# Designing a minibinder against a Lachnospiraceae DUF3168 protein

The target, a DUF3168 domain-containing protein from Lachnospiraceae: MIDKRMDILVRMQKDLKTVCNNISLAYIPNPEEFPYIWINQTENPVAVVDMDNQECAVKPVIELHIQYQGNPEDGFRIAGEVDNTMRNMFFNRIQGWKQPAEINDSSILSLTAVYSRIIADGDYI

The starting binder, 66 residues long: SKKEKRRALKAYKRAAKKFQRSLKKVLAEIRKNGSSPNLDKAIAKLQKIRRDFLRAMRRLERALAQ

Co-folded model of the target and the binder:
Amino acid sequence: MIDKRMDILVRMQKDLKTVCNNISLAYIPNPEEFPYIWINQTENPVAVVDMDNQECAVKPVIELHIQYQGNPEDGFRIAGEVDNTMRNMFFNRIQGWKQPAEINDSSILSLTAVYSRIIADGDYI
Amino acid sequence: SKKEKRRALKAYKRAAKKFQRSLKKVLAEIRKNGSSPNLDKAIAKLQKIRRDFLRAMRRLERALAQ
């Protein structure tokens, strides 16, 4: 089974180390550090199989959640840096950065986007 | 028949080679650019080639079962 979630996490931690120190594959309900980035792979369907019907490539769908404090402009800056990192990994943004509709009087702001690409077995991220 | 077994084996070998070559090309393109629109077309073509290979394989199986 091809699953590149750990490679994506490691690459994002490296590329974003001056932007965010709290990047996780696990959801944290009450993060103690901001900004916080949650990497949520929602799908990982098979894209290509070989002659023995073994997986050769998958098409992961990666949902990214940014939680941050401050002004909305800070969120747009962080999202820009994240988007650049995802593009350098050859991910396409299939859903744009959105603010959740239910944010009201919270001091914590949020942005969400969805990315995808096809990844072959043995690809480096 | 002897003749059909021979024809089915030849067809299987050709289809297997075509699938292997096309698979190599698609995997190389994925590694180069996993988000290209041309990649979707290449994968669709590979899926047709895979169906041809599976059909050739079933023909050979039938021929061997007599």

The binder's two helices and connecting loop faced a site made of strands and loops. The target presented Val48, Val49, Asp50, Met51, Asn53 and Cys56 on one side, and Phe90, Asn92 and the stretch from Arg117 to Asp123 on the other. All structures and binding effects described here were computed, not measured.

Each trial mutated the template, meaning the best binder so far.

## The first helix and the loop

Trial 1 changed Ala16 to Asp, Leu23 to Pro and Arg31 to Met in the first helix. Ala16 had grazed target Met51 and Leu23 had packed against target Asp50, while Arg31 had formed a salt bridge with target Asp123 and a hydrogen bond to the Asp121 backbone. The variant was predicted to bind far less tightly than the template. It had no reliable modelled pose. Proline may have disrupted the helix, and methionine could not supply arginine's charge.

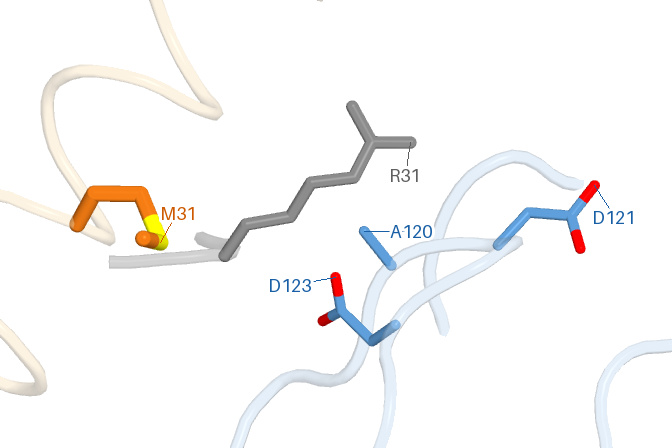
Arg31 to Met, overlaid on the template's pose near target Ala120, Asp121 and Asp123, with the old side chain gray, the new one orange and target residues blue. The close-ups each come from a single predicted structure, whose polar contacts are dashed; the discussion ignores those that don't recur across predictions.

Trial 2 changed Gly34 to Pro and Ser35 to Asn in the loop, and Glu61 to Arg in the second helix. Gly34 had shared a backbone hydrogen bond with target Ile118, Ser35 had brushed the target around Phe90 and Asn92, and Glu61 had no lasting contact. Together, these mutations brought a large improvement in predicted binding. Pro34 packed against target Phe90 and Arg117, Asn35 hydrogen-bonded to Asn92 and the Phe90 backbone, and Arg61 stayed clear. Proline may have stiffened the loop and positioned the neighboring amide, though no mutation was tested alone. This variant became the template.

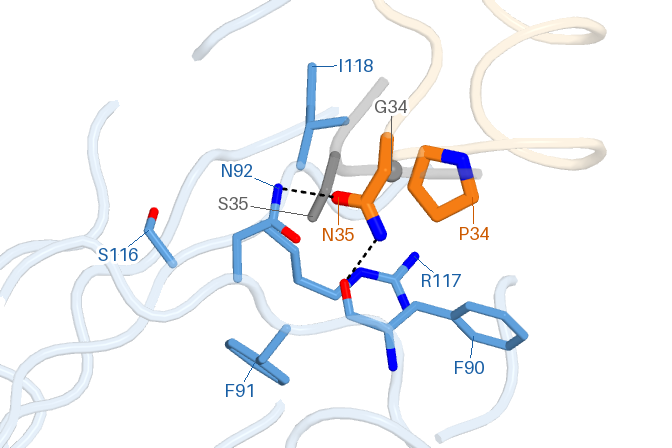
Gly34 to Pro and Ser35 to Asn beside target Phe90, Asn92, Arg117 and Ile118.

## Side chains along the helices

Trial 3 changed Arg31 to Lys and, in the second helix, Arg50 to Phe. Arg31 had lain against target Ala120 and bonded to the Asp121 backbone; Arg50 had packed on target Val49 and hydrogen-bonded to Asn53. The change hurt predicted binding severely. Lys31 only grazed target Asp123, and Phe50 kept the packing without the hydrogen bond. Arginine's long reach and branched hydrogen-bonding tip probably mattered at one or both positions.

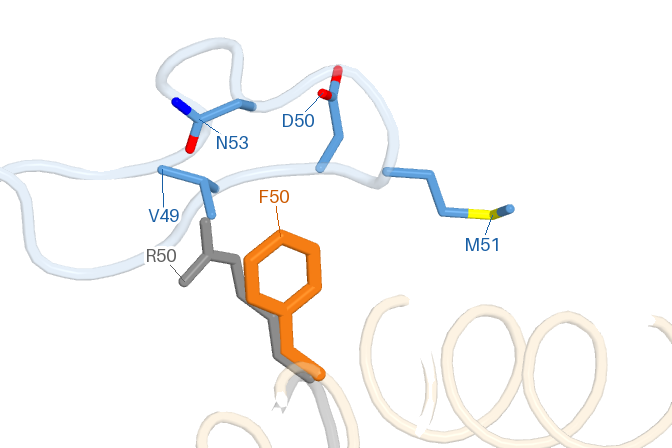
Arg50 to Phe beside target Val49, Asp50, Met51 and Asn53.

Trial 4 changed Ala16 to Phe, Val26 to Leu and Ile30 to Trp in the first helix. Ala16 and Val26 had lightly touched target Met51 and Val48, respectively, and Ile30 had rested on target Ile118 and Ala120. Predicted binding was far worse than the template's. No convincing complex emerged. All three side chains had grown, so crowding was a plausible cause.

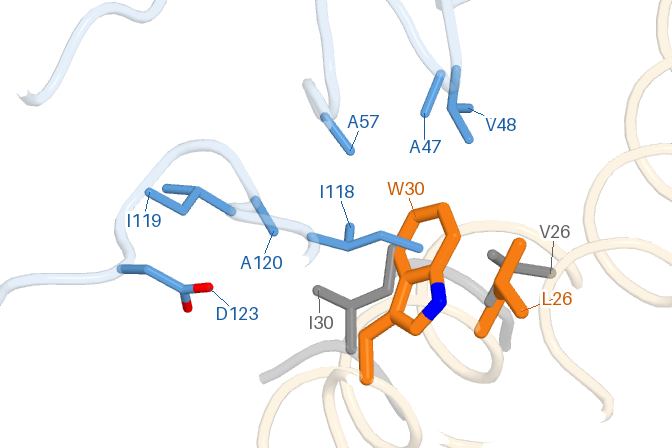
Ile30 to Trp and Val26 to Leu near target Val48, Ile118 and Ala120.

## The loop and its partners

Trial 5 changed Leu23 to Asn and Asn35 to His. Leu23 had packed on target Asp50, and Asn35 had bonded to target Asn92 and the Phe90 backbone. The variant was a worse predicted binder than the template. Asn23 hydrogen-bonded to the target's Val49 backbone, and binder Leu46 gained packing on target Val48. His35 kept the Asn92 bond but merely packed on Phe90. The gains apparently did not repay the loss of leucine's packing, the Phe90 bond, or both.

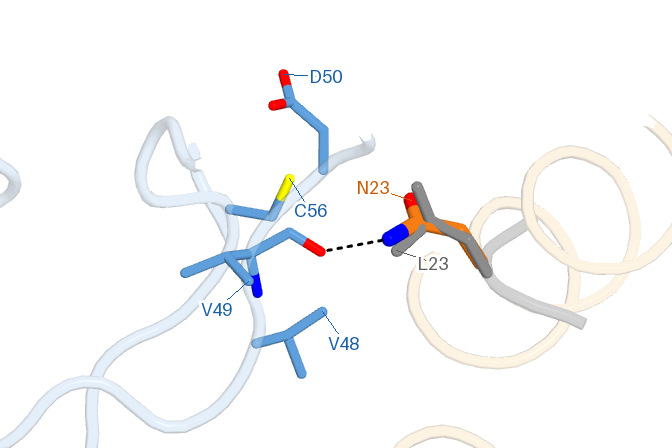
Leu23 to Asn beside target Val48, Val49, Asp50 and Cys56.

Trial 6 changed Gln20 to Ala in the first helix and Pro34 to Gln in the loop. Gln20 had packed on target Met51, and Pro34 on target Phe90 and Arg117. With these mutations, the binder was expected to bind less tightly. Ala20 hardly reached Met51, while Gln34 kept proline's partners. The cost could have come from thinner packing at position 20 or a more flexible loop.

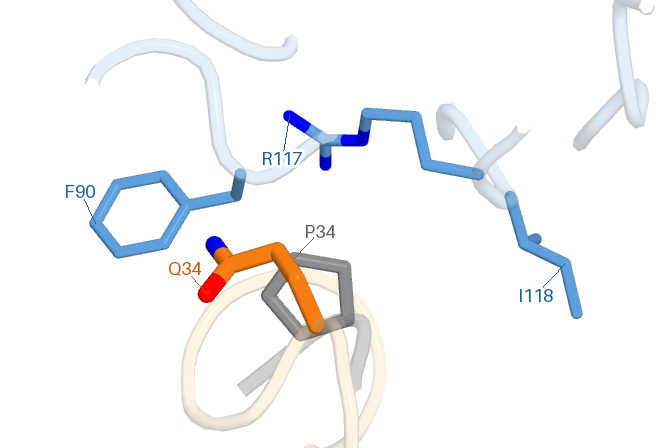
Pro34 to Gln beside target Phe90, Arg117 and Ile118.

Trial 7 changed Phe19 to Tyr in the first helix and Asn35 to Arg. Phe19 had lain against target Asp50 and Met51, while Asn35 had bonded to target Phe90 and Asn92. The variant was predicted to bind about as well as the template. Tyr19 kept the packing and added a hydrogen bond to the target's Val49 backbone, and binder Ile43 and Leu46 gained packing. Arg35 retained the Asn92 bond but lost the one to Phe90 and approached the like-charged target Arg87. Gains and losses may have cancelled, and the template was kept.

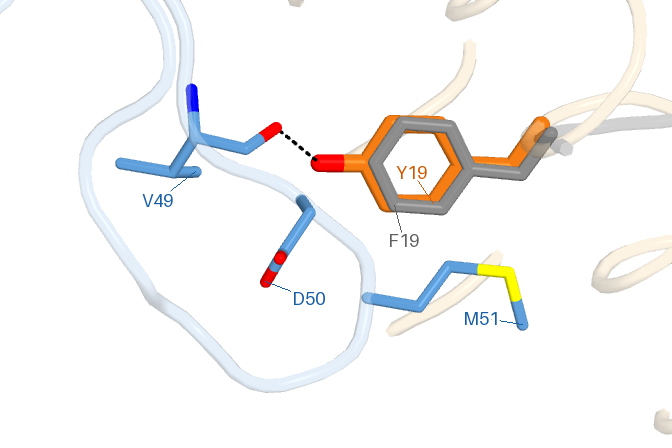
Phe19 to Tyr beside target Val49, Asp50 and Met51.

Trial 8 changed Pro34 to Gly, Asn35 to Gln and Lys41 to Arg. The loop pair had engaged target Phe90, Asn92 and Arg117; Lys41, in the second helix, had no stable partner. These mutations produced a decline in predicted binding. Gly34 only skimmed the target, and Arg41 made no lasting contact. Gln35 packed on target Asn92 and Arg117 and bonded to the Ile118 backbone instead. A looser loop and a longer amide probably fitted this patch less well.

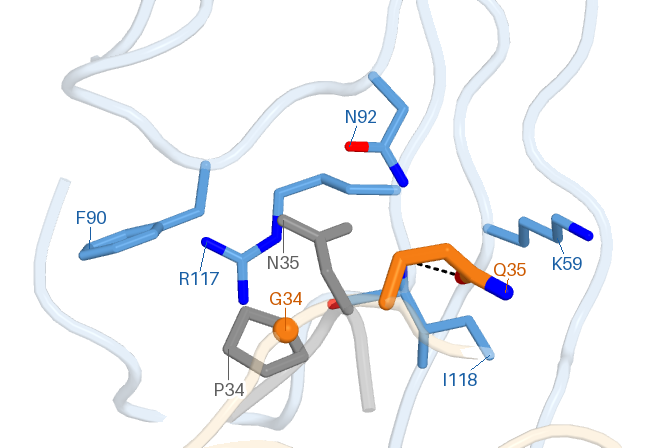
Pro34 to Gly and Asn35 to Gln near target Phe90, Asn92, Arg117 and Ile118.

Trial 9 changed Pro34 to Gly, Asn35 to Ala and, in the second helix, Leu39 to Ala. Pro34 had packed on target Phe90 and Arg117, Asn35 had supplied the loop's hydrogen bonds, and Leu39 had rested on target Ile118. The change was very damaging to predicted binding. The binder could not be placed with confidence, perhaps because these small residues removed packing and hydrogen bonding at once.

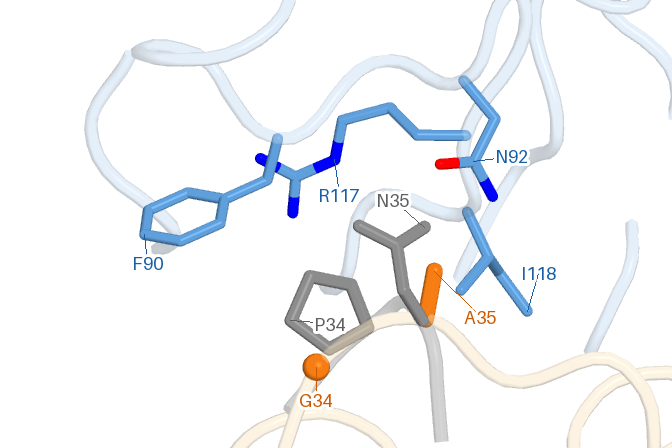
Pro34 to Gly and Asn35 to Ala, overlaid on the template's pose near target Phe90, Asn92 and Arg117.

Trial 10 changed Ile30 to Ala, Pro34 to Lys and Arg50 to Met. Ile30 had covered target Ile118 and Ala120, Pro34 had met target Phe90 and Arg117, and Arg50 had engaged target Val49 and Asn53. Modelled binding fell far below the template's. The pose was uncertain. Alanine offered less nonpolar surface, lysine could have been repelled by target Arg117, and methionine lacked arginine's hydrogen-bond donors; any of these may have contributed.

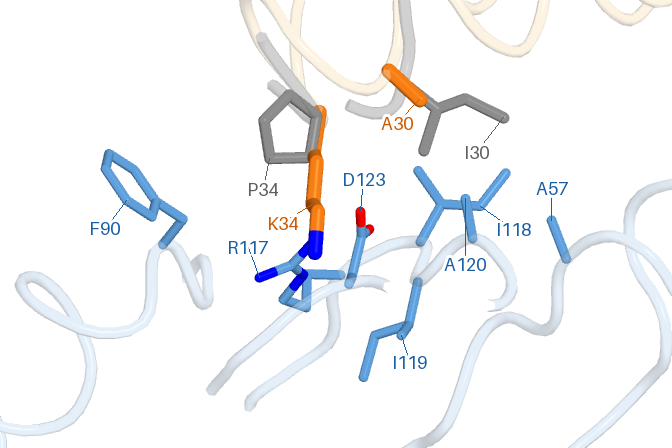
Ile30 to Ala and Pro34 to Lys, overlaid on the template's pose near target Phe90, Arg117, Ile118 and Ala120.

## Around target Met51 and Ile118

Trial 11 changed Phe19 to Tyr, Arg31 to Gln and, in the second helix, Phe53 to Met. Both phenylalanines had packed on target Met51, Phe19 also on Asp50, and Arg31 had contacted target Ala120 and Asp121. The variant was a far worse predicted binder. Tyr19 bonded to the target's Val49 backbone but lost the Asp50 packing, Met53 still met Met51, and Gln31 scarcely touched target Asp123. Since trial 7 had tolerated Tyr19, the other mutations were likelier causes.

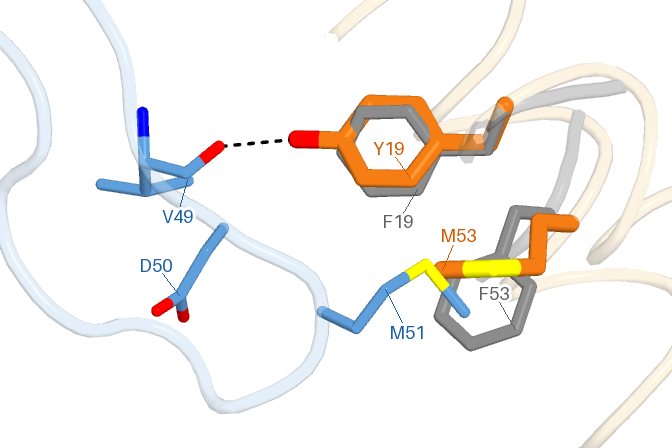
Phe19 to Tyr and Phe53 to Met beside target Val49, Asp50 and Met51.

Trial 12 changed Leu39 to Ile and Asp40 to Tyr in the second helix. Leu39 had packed on target Ile118, and Asp40 had no steady partner. With this pair, the binder was expected to bind about as tightly as before. Ile39 made only slight contact with Ile118, while Tyr40 lay against target Lys59. Either the effects offset each other or neither contact mattered much. The template stayed.

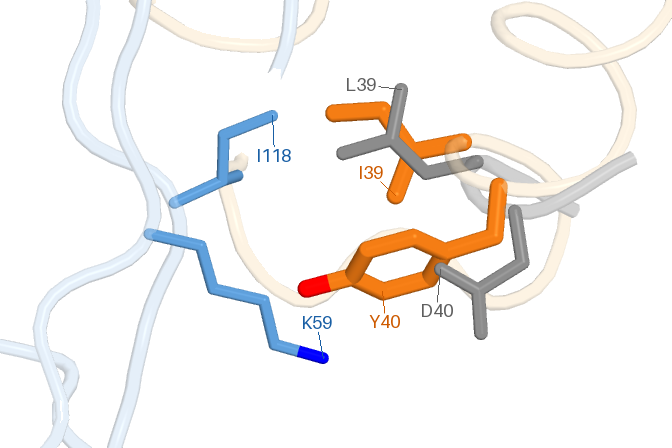
Leu39 to Ile and Asp40 to Tyr beside target Ile118 and Lys59.

Trial 13 changed Ala11 to Lys, Pro34 to Gly and Asn35 to Arg. Ala11, in the first helix, had no lasting contact, while the loop pair had engaged target Phe90, Asn92 and Arg117. The variant was predicted to bind far less tightly. No dependable pose was found. Arg35 had been tolerated beside Pro34 in trial 7, so losing proline's rigidity was a plausible cause, though the variants also differed at positions 11 and 19.

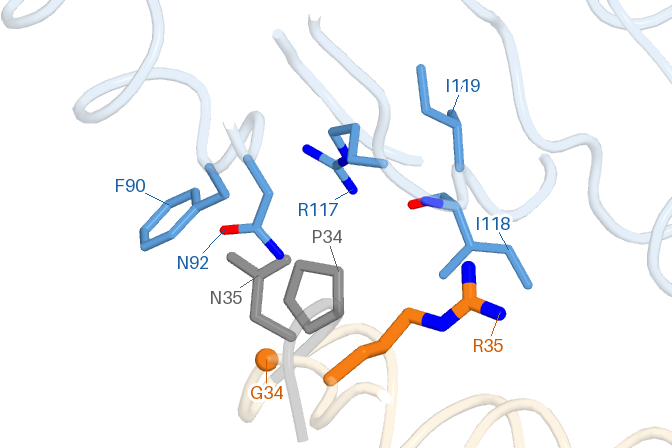
Pro34 to Gly and Asn35 to Arg, overlaid on the template's pose near target Phe90, Asn92 and Arg117.

## The helix faces against the target

Trial 14 changed Phe19 to Tyr and Leu27 to Met in the first helix, and Arg51 to Ser in the second. Phe19 had packed on target Asp50 and Met51, Leu27 on target Cys56, and Arg51 had no stable contact. These mutations gave an improvement in predicted binding. Tyr19 kept its packing and bonded to the backbones of target Val49 and Asp50. Met27 spread across target Val48, Cys56, Ala57 and Ala120, while Ser51 remained free and Pro34 lost its packing on target Phe90. The hydroxyl and the flexible methionine may both have helped, although Tyr19 had not guaranteed a gain earlier. This variant became the template.

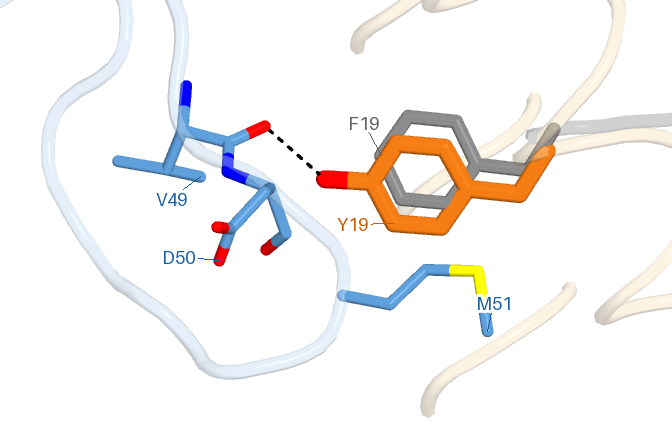
Phe19 to Tyr near target Val49, Asp50 and Met51.

Trial 15 changed Gln20 to Asn, Leu23 to Tyr and Phe53 to Arg. Gln20 had brushed target Met51, Phe53 had packed against it, and Leu23 had rested on target Asp50. The change hurt predicted binding greatly. Asn20 still brushed Met51, Arg53 packed on it and bonded to its backbone, and Tyr23 reached target Val48, Val49, Asp50 and Cys56. However, Tyr19 lost its hold on Asp50, and Met27 left target Ala120. The bulky Tyr23 may have displaced its neighbors, and arginine may have covered Met51 less well than an aromatic ring.

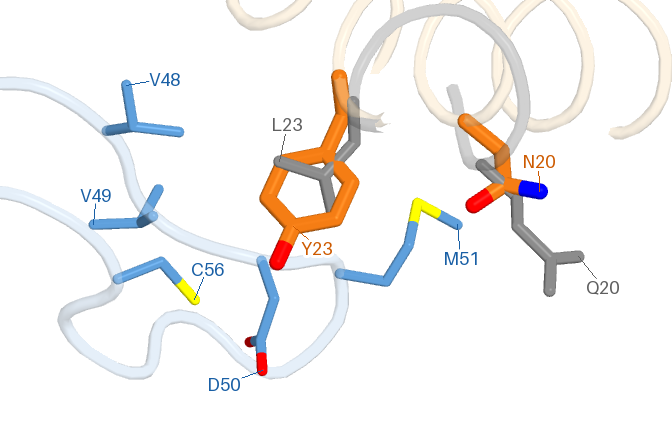
Leu23 to Tyr and Gln20 to Asn near target Val48, Asp50, Met51 and Cys56.

Trial 16 changed Gln20 to Arg, Ile30 to Lys and, in the second helix, Leu46 to Ile. Gln20 and Leu46 had grazed target Met51 and Val48, respectively, while Ile30 had packed on target Ile118 and Ala120. Predicted binding was far worse than the template's. The complex could not be modelled confidently. Placing lysine's charge against a nonpolar patch was a likely contributor.

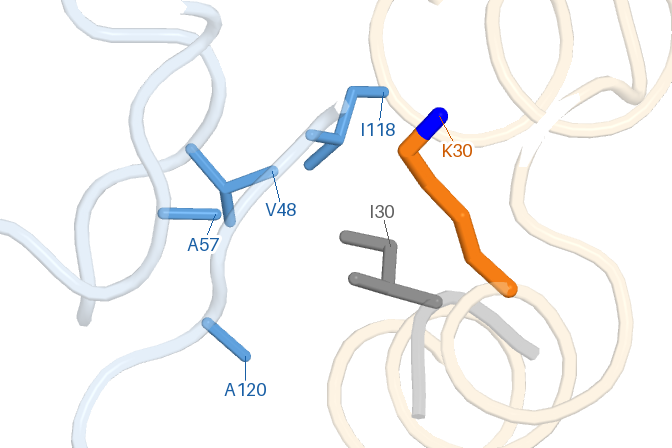
Ile30 to Lys, overlaid on the template's pose near target Val48, Ala57, Ile118 and Ala120.

Trial 17 changed Leu39 to Val and Met57 to Lys in the second helix. Leu39 had packed on target Ile118, and Met57 had no steady contact. The variant was a better predicted binder and became the template. Val39 hardly touched Ile118, and Lys57 stayed clear. Binder Leu23 gained packing on target Cys56, and Val26 on target Val48. Meanwhile Met27 left target Val48, Arg31 left target Ala120, and Asp40 lost a salt bridge to target Lys59. These contacts did not clearly explain the gain.

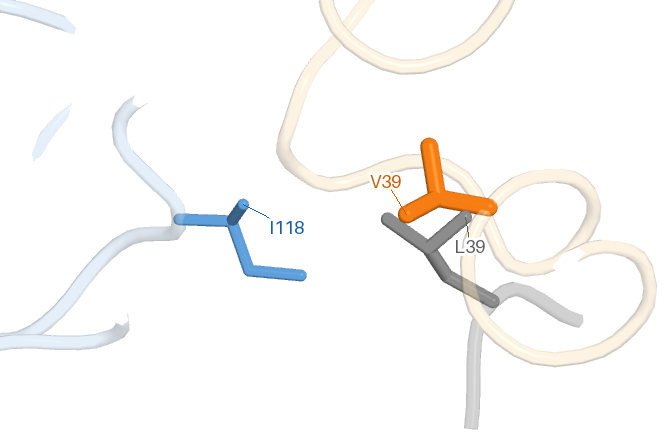
Leu39 to Val beside target Ile118.

Trial 18 changed Tyr19 to Arg, Leu23 to Ala and Val26 to Ala. Tyr19 had bonded and packed along target Val49 to Met51, Leu23 had covered target Asp50 and Cys56, and Val26 had met target Val48. With these mutations, the binder was expected to bind far less tightly. It had no trustworthy pose, probably because much of the first helix's packing surface was gone.

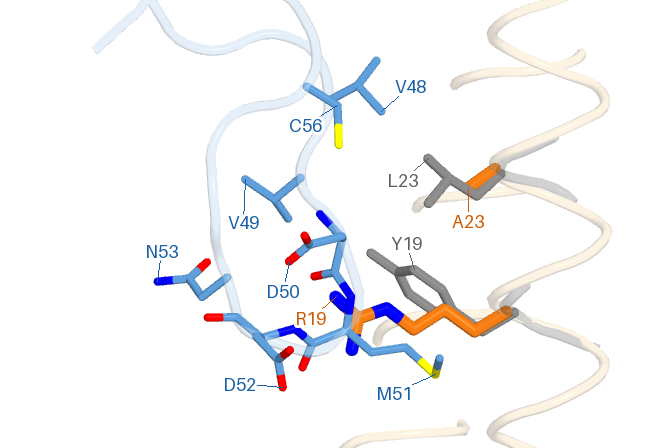
Tyr19 to Arg and Leu23 to Ala, overlaid on the template's pose near target Val49, Asp50, Met51 and Cys56.

## The whole interface

The best design came from trial 17: SKKEKRRALKAYKRAAKKYQRSLKKVMAEIRKNPNSPNVDKAIAKLQKIRSDFLRAKRRLRRALAQ

It carried Pro34, Asn35 and Arg61 from trial 2, Tyr19, Met27 and Ser51 from trial 14, and Val39 and Lys57 from trial 17. Its modelled interface was confident, and its predicted binding was far better than the starting binder's.

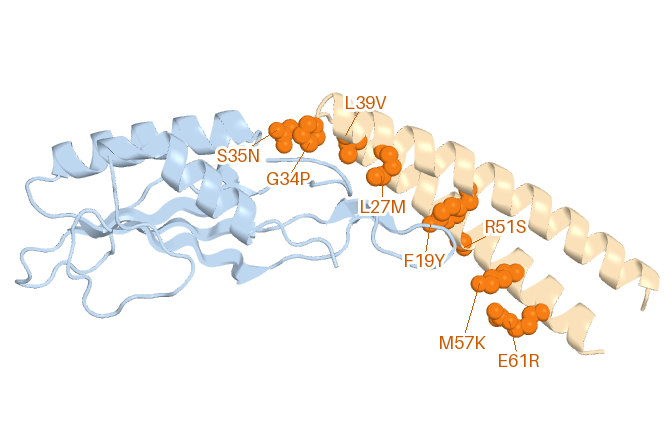
The final complex, with the target pale blue, the binder pale orange and side chains that differ from the start as orange spheres.

Because mutations came in groups, the preferences at single positions remained inferences. The predictions favored aromatic binder residues around target Met51: Phe53, and Tyr19 with its hydroxyl reaching the target backbone, joined by Gln20. They favored medium-sized nonpolar side chains at positions 23, 26, 27, 30 and 43, covering target Val48, Asp50, Cys56, Ile118 and Ala120. In the loop, they favored rigid Pro34 against target Arg117 and the short amide of Asn35 bonding to target Phe90 and Asn92. Binder Arg50 supplied packing on target Val49 and hydrogen bonds to Asp50 and Asn53. Arg31 also seemed worth keeping, since every variant replacing it fared far worse, although it had no clear final contact.

The predictions disfavored variants with proline inside the first helix, a loop lacking Pro34, or much smaller, much larger or charged residues at positions 23 and 30. Position 39 accepted Leu, Ile or Val.